The target was a TetR family transcriptional regulator C-terminal domain-containing protein from Paracoccaceae.

Target sequence: MKARTVGGERPQRLTPEDRRRLIIETTIAGLARGGPEHWTLRQVSRDLGVAPSLITYFFSTWSDLLVGAYQELAERFEAQFSEIANRSGLSARDRLDLYIDAFFSDAWMGEDIAGVYVAFWALGRSETRLRAEMERFSDMTRRDLFPLIQEHAADCGFEGDIATVAETFLFLISGLWYEAAVNPGSVRNPGPGDRARSFIDFAFRHT

Starting minibinder: DDDDDDDAVKRFKEIMRSLLSILFDPDGDLSDDEVAELKLFAFYIYRYFLAYARFRGGDDDDDVDDIFFFFRFLL

Folding the sequences together gives this model.
């Protein structure tokens, strides 16, 4: 059952897609707030109030479920950031500024999402498929971000190594995010978005 | 045998060399504020990569350890 049935109607049977999504959401919530003892199929089944066989119908292993949860967050990120990167009627710099704002928004730096990514990093030491999915996400991010930086660089008349600047920027915003998410309030005066913009201004200075 | 951790390590090394080249260019004319800001950029990138390296497998790469050593003296 999709979330549209919340609050006003008698419960209906969940579609297979709704059940899969509920399992994913429950897993993300468990990763966000729990420690290693909560990062198991057993705990997900307890949180949902279902037998483990319901979960294994959709996700044969814990690794499958972890990959599914990561893919869901990656898809949300791509949907939002691809739209921003390709939004009509704005300069490349305006879209880049919106990208930076969204990247450091509460949706992506909130305590819940930070806890999820810390859990993914810890689990990825032993989960090769999760590592592979993290690399796919990194490639997808480059597909949206690097053309945007290339367009802005062209607007500025930049003649240097655009690829290196773009890669440096991606690592920088990832590092700013990590520091701010792990230690809330640690990146300020100025905040992480303004620091990211300062790098862009420095990299493409005309003088 | 070109695996996934080689690509990320190569990218990190190129980035850090580029930043260090800018910071220590004898012909550069960076203001004190620009130097401080570039060092902070390098610090945040280093923190991210250190976490990434630990996540990847827990084993230290000799090249990563060398970069970590030099970076500690930079900051």
């Amino acid at each position: 059952m999709k979330a549209r049935t919340v609050g006003g109607e008698r419960p209906q049977r969940l579609t297979p897609e709704d059940r899969r999504r509920l399992i994913i959401e429950t897993t993300i919530a468990g990763l966000a707030r729990g420690g290693p003892e909560h990062w198991t199929l057993r705990q997900v089944s307890r949180d949902l109030g279902v037998a483990p066989s319901l979960i294994t119908y959709f996700f044969s292993t814990w690794s499958d479920l972890l990959v599914g949860a990561y893919q869901e967050l990656a898809e949300r990120f791509e949907a939002q950031f691809s739209e921003i990167a390709n939004r009509s009627g704005l300069s490349a710099r305006d879209r880049l500024d919106l990208y930076i704002d969204a990247f450091f928004s509460d949706a992506w730096m909130g305590e819940d999402i930070a806890g999820v990514y810390v859990a993914f990093w810890a689990l990825g030491r032993s989960e090769t498929r999760l590592r592979a999915e993290m690399e796919r996400f990194s490639d997808m991010t480059r597909r949206d971000l690097f053309p945007l930086i290339q367009e802005h660089a062209a607007d500025c008349g930049f003649e240097g190594d655009i690829a290196t600047v773009a890669e440096t920027f991606l690592f920088l915003i990832s590092g700013l995010w990590y520091e701010a998410a792990v230690n809330p309030g640690s990146v300020r005066n100025p905040g992480p978005g303004d620091r990211a913009r300062s790098f862009i201004d420095f990299a493409f200075r005309h003088t | 045998d070109d695996d996934d951790d080689d690509d990320a390590v190569k990218r990190f090394k190129e980035i850090m060399r580029s930043l260090l080249s800018i910071l220590f260019d004898p012909d550069g004319d960076l203001s004190d504020d620009e130097v401080a800001e570039l060092k902070l950029f390098a610090f945040y990138i280093y923190r991210y990569f250190l976490a990434y390296a630990r996540f990847r497998g827990g084993d230290d790469d000799d090249d990563v350890d060398d970069i970590f050593f030099f970076f500690r003296f930079l900051l």

All structures and effects on binding described here were computed, and none was measured in a laboratory.

## Variant 1: positions 11, 37 and 55

Applied to the starting design, the initial reference, Arg11Met, Glu37Asp and Phe55Asn were predicted to disfavor binding strongly. In that design, Arg11 in helix 1 formed a salt bridge with target Glu167. In helix 2, Glu37 hydrogen-bonded to target Ser198 and Phe55 rested against target Trp121. The variant could not be placed reliably, and the three swaps could not be judged separately.

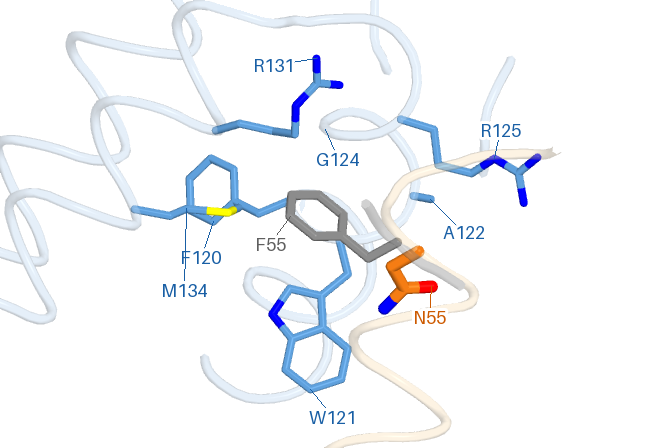
Phe55Asn laid onto the earlier pose near target Trp121 and Arg125, with the old side chain gray, the new one orange and target residues blue. The close-ups each come from a single predicted structure, whose polar contacts are dashed; the discussion ignores those that don't recur across predictions.

## Variant 2: positions 37 and 45

For Glu37Asp with Ile45Glu, predicted affinity fell sharply, again without a dependable pose. Ile45, in helix 2, had lain against target Phe171 and Leu172, where burying a carboxylate would probably be costly. The shorter Asp37, common to both variants so far, may also have contributed.

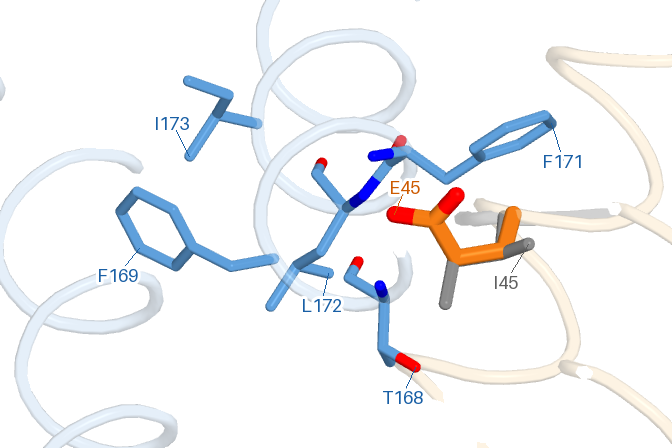
Ile45Glu laid onto the earlier pose beside target Phe171 and Leu172.

## Variant 3: positions 8 and 56

With Ala8Tyr and Arg56Tyr engineered in, the binder was modelled as an essentially unchanged partner. The original residues only grazed the target, whereas Tyr8 packed against its Phe171 and Tyr56 against its Arg131 and Met134. The added contacts brought no evident gain, and neither swap was kept.

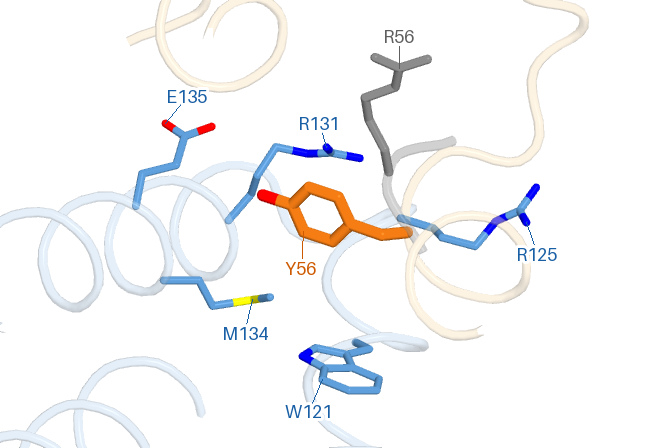
Arg56Tyr near target Arg131 and Met134.

## Variant 4: positions 12, 30 and 48

Phe12Leu, Leu30Ile and Tyr48Leu appeared highly detrimental to predicted binding, and no trustworthy complex emerged. Phe12 had only brushed target Phe171, and Leu30, in a loop, had touched target Phe202. Tyr48 had spanned the target's Trp121, Phe171, Ser174 and Gly175, making loss of its broad ring a plausible, though unisolated, cause.

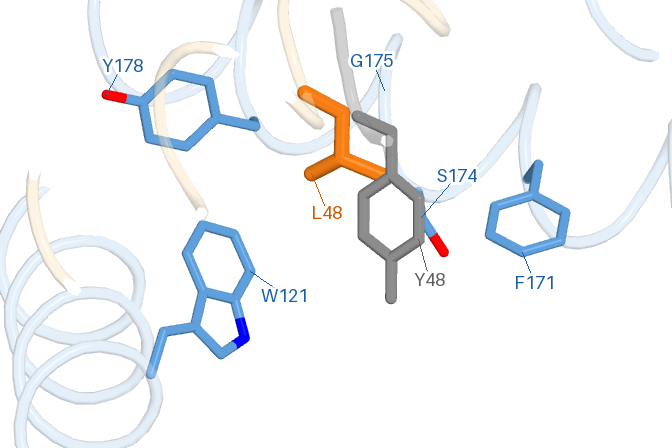
Tyr48Leu among target Trp121, Phe171, Ser174 and Gly175.

## Variant 5: positions 54 and 56

Upon Arg54Tyr and Arg56Phe, the modelled complex formed more readily, and this variant became the reference. Both arginines, at the end of helix 2, had made only glancing contact with target arginines. Tyr54 now made a backbone hydrogen bond to target Arg125. Phe56 made one to target Arg131 and packed against it, Trp121, Gly124 and Met134. Elsewhere, Ile22 reached target Phe202 and Phe55 reached target Arg125. Placing rings instead of positive charges beside these arginines probably helped, although Tyr56 had brought no gain in variant 3.

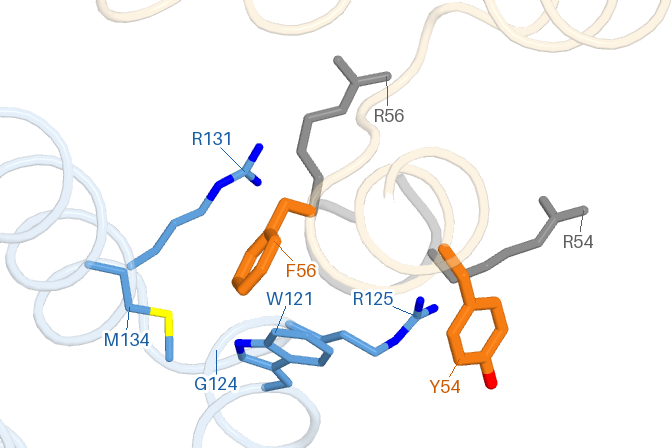
Arg54Tyr and Arg56Phe beside target Trp121, Arg125, Arg131 and Met134.

## Variant 6: positions 41, 56 and 74

Under Phe41Tyr, Phe56Tyr and Leu74Val, the predicted interface became weaker, so the reference stood. Tyr41 still packed on target Leu172 and Phe199 and hydrogen-bonded to the latter's backbone, but lost Ser198. Tyr56 held none of the contacts of Phe56, and Ile22 left target Phe202. Position 74, in helix 3, made no lasting contact either way. One or both added hydroxyls may have fitted poorly.

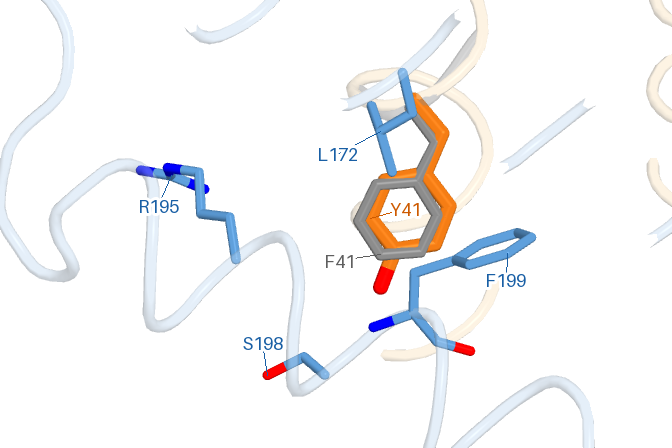
Phe41Tyr near target Leu172, Ser198 and Phe199.

## Variant 7: positions 44 and 56

Applied to the reference, Tyr44Ala and Phe56Trp heavily disfavored computed binding and left the pose uncertain. Tyr44 had covered the target's Leu172, Leu176, Glu179 and Val187, a surface that a methyl group could hardly fill. The larger Trp56 may also have crowded its site.

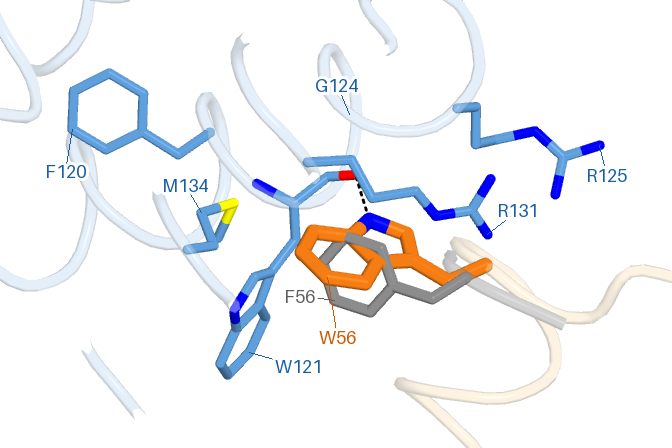
Phe56Trp near target Trp121, Arg131 and Met134.

## Variant 8: positions 12 and 18

Phe12His with Ser18Thr, both in helix 1, greatly weakened predicted affinity. His12 packed on target Phe171 more fully than Phe12 had, Thr18 skimmed target Thr164 as serine had, and Ile22 lost target Phe202. These modest changes did not explain so large a decline.

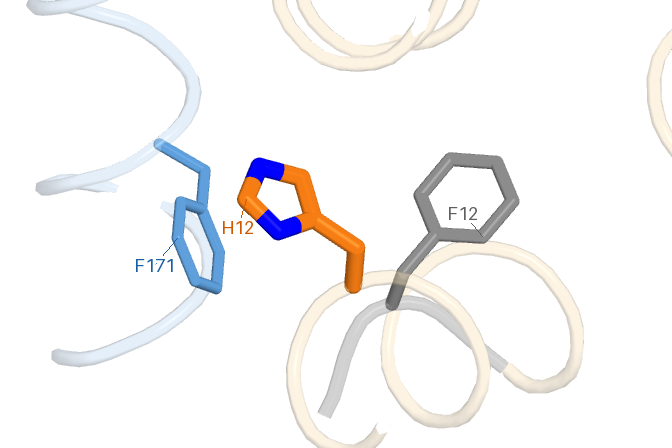
Phe12His beside target Phe171.

## Variant 9: positions 11 and 41

Once Arg11Lys and Phe41Trp were introduced, the binder was predicted to be a tighter partner and became the reference. Lys11 still packed on target Glu167 and Phe171 and remained near the like-charged Arg142, but lacked the salt bridge in this model. Trp41 kept target Leu172, Ser198 and Phe199 and added Phe202. Phe12 also settled onto target Phe171, and Glu34 onto target Phe202. The larger indole plausibly filled this mostly hydrophobic patch better, though it was not tested alone.

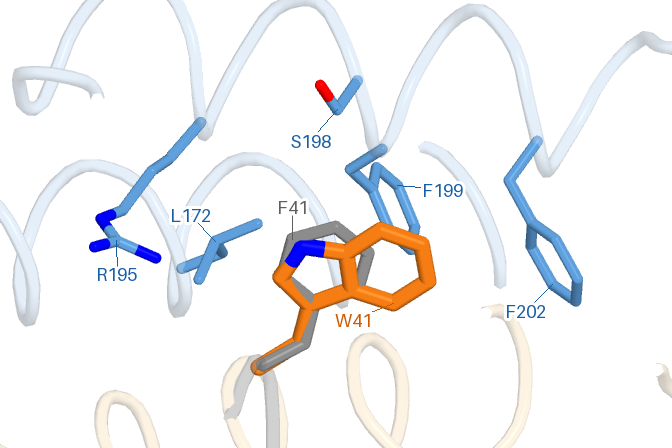
Phe41Trp among target Leu172, Ser198, Phe199 and Phe202.

## Variant 10: positions 18 and 55

Ser18Thr and Phe55Thr appeared inconsequential for modelled binding and were not kept. Thr18 packed on target Thr164. Phe55 had lain against target Trp121, Ala122 and Arg125, whereas Thr55 hydrogen-bonded to the Trp121 backbone and packed on Gly124, Arg131 and Met134. Phe56 gained target Glu135 but lost Trp121 and its hydrogen bond to Arg131, so gains and losses may have cancelled. The tolerance of Thr18 also cast suspicion on His12 in variant 8.

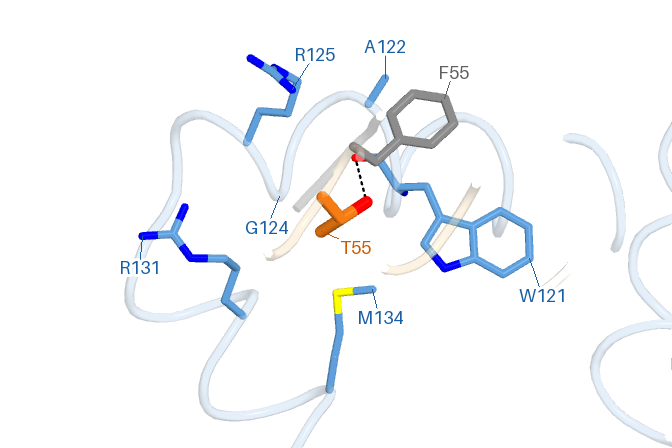
Phe55Thr near target Trp121, Gly124, Arg131 and Met134.

## Variant 11: positions 15 and 29

Upon Ile15Leu and Asp29Glu, the complex was predicted to form less readily, and the reference was retained. Leu15 kept target Thr168 and Phe171 but lost Glu167, while Phe49 replaced Phe12 against target Phe171. Since loop position 29 had no stable contact before or after, altered branching at position 15 seemed the likelier cause.

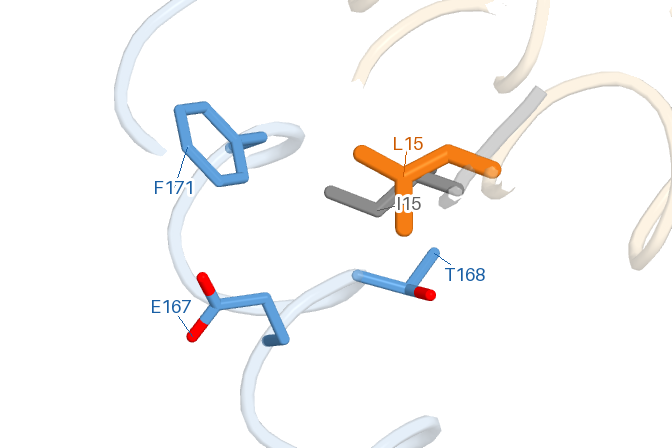
Ile15Leu beside target Glu167, Thr168 and Phe171.

## Variant 12: positions 47, 51 and 55

Under Arg47Gln, Ala51Leu and Phe55Thr, the computed interface became stronger, giving a new reference. Gln47 replaced a salt bridge to target Glu179 with a hydrogen bond. Leu51 kept target Tyr178 and extended to Trp121, while Thr55 repeated its contacts from variant 10. Tyr44 gained target Leu172 and Gly175, and Tyr48 lost the latter. Phe56 again gained target Glu135 and lost its hydrogen bond. Leucine filling the space between two target rings was an attractive explanation, but the swaps were not separated.

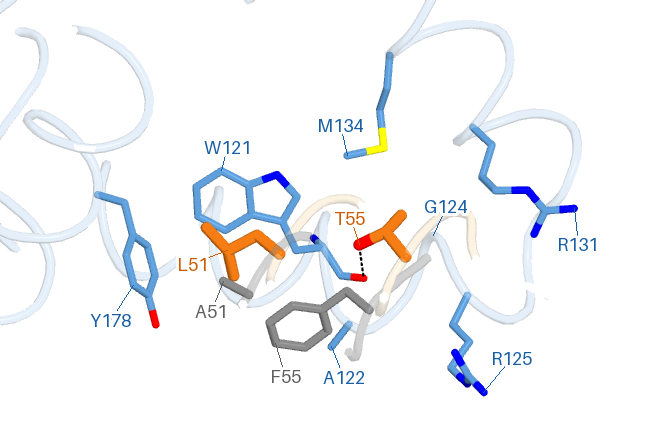
Ala51Leu and Phe55Thr near target Trp121, Met134 and Tyr178.

## Variant 13: positions 15, 18 and 57

Applied together, Ile15Val, Ser18Thr and Gly57Asn were binding-neutral in the prediction and were not adopted. Val15 preserved all the contacts of isoleucine, including target Glu167, consistent with a preference for β-branching. Thr18 again packed on target Thr164, and Asn57 lost glycine's marginal contact with target Arg125. Salt bridges from Lys11 to target Glu167 and from Glu37 to target Arg195, both present in this reference, disappeared without evident net cost.

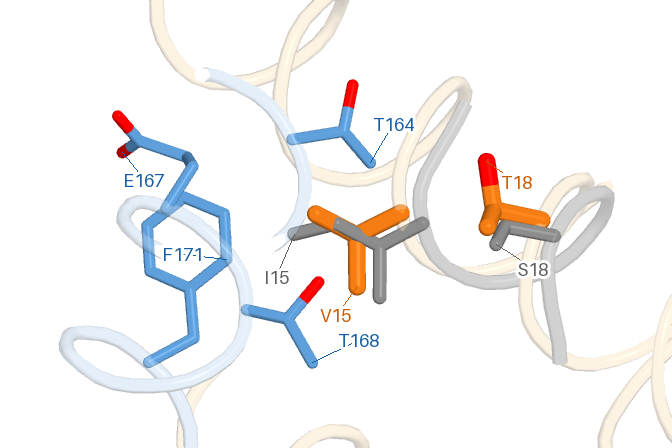
Ile15Val and Ser18Thr beside target Thr164, Glu167, Thr168 and Phe171.

## Variant 14: positions 1 and 4

Asp1Ser with Asp4Tyr left predicted affinity about as it was, and the reference stood. Neither aspartate, in the N-terminal loop, had engaged the target consistently. Ser1 remained free, while Tyr4 packed on target Glu135 to no apparent benefit.

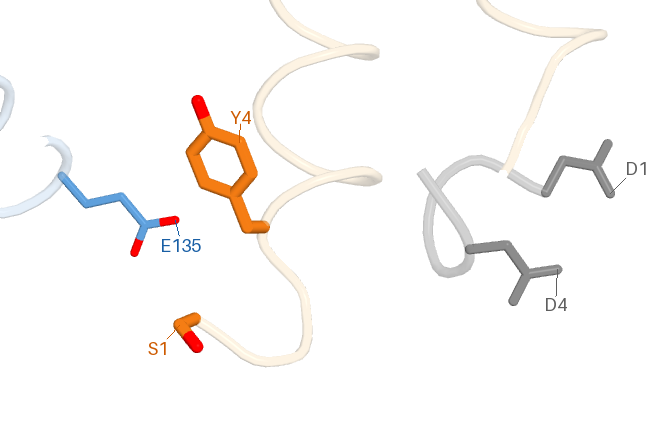
Asp1Ser and Asp4Tyr, with target Glu135 shown and the old binder laid onto the new pose.

## Variant 15: positions 4 and 14

With Asp4Tyr and Glu14Lys built in, the binder was expected to be an unchanged partner, and neither swap was kept. This time Tyr4 found no persistent contact. Lys14 retained the hydrogen bond to target Thr164 and turned a like-charge pairing with target Asp161 into a salt bridge, while Tyr44 lost target Gly175. The new ion pair may have been too exposed to solvent to matter.

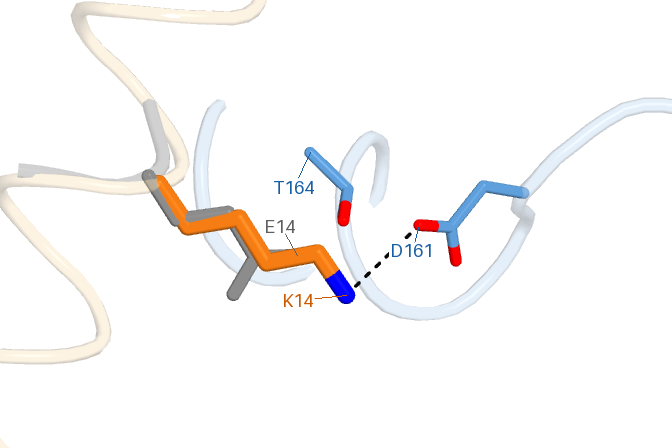
Glu14Lys beside target Asp161 and Thr164.

## The resulting design

Variant 12 was the best overall, with a confidently modelled interface and far better predicted binding than the start. It carried Arg11Lys, Phe41Trp, Arg47Gln, Ala51Leu, Arg54Tyr, Phe55Thr and Arg56Phe.

Final sequence: DDDDDDDAVKKFKEIMRSLLSILFDPDGDLSDDEVAELKLWAFYIYQYFLLYAYTFGGDDDDDVDDIFFFFRFLL

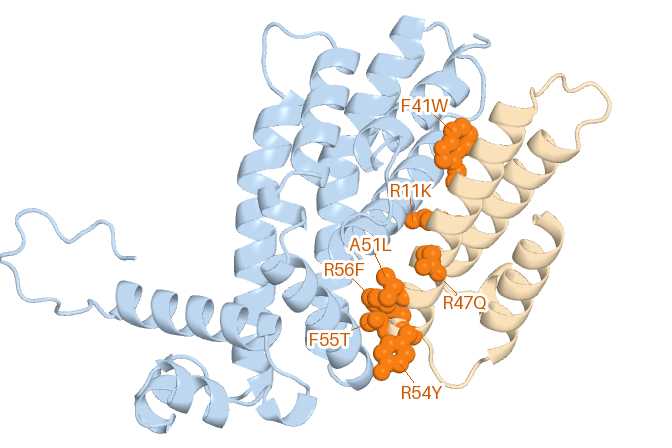
The final complex, with the target pale blue, the binder pale orange and side chains that differ from the start as orange spheres.

## What the target wanted from a binder

Although swaps were always tested in groups, the predictions favored a largely hydrophobic face on helix 2. This comprised tryptophan at 41 against target Leu172, Phe199 and Phe202, tyrosines at 44 and 48 flanking isoleucine at 45, and leucine at 51 between target Trp121 and Tyr178. Near target Arg125, Arg131 and Met134, they favored Tyr54 and Phe56 over arginines, with threonine or phenylalanine between them. In helix 1, Phe12 and a β-branched residue at 15 suited the surface around target Phe171.

Lys11, Glu34, Glu37 and Gln47 supplied polar partners for the target's Glu167, Arg205, Arg195 and Glu179, respectively, but extra salt bridges or peripheral rings brought no reliable predicted gain. The predictions argued against variants that put a charge at 45, shrank 44 or 48, shortened Glu37, replaced Phe12, or placed leucine at 15, tyrosine at 41, or a ring larger than phenylalanine's at 56.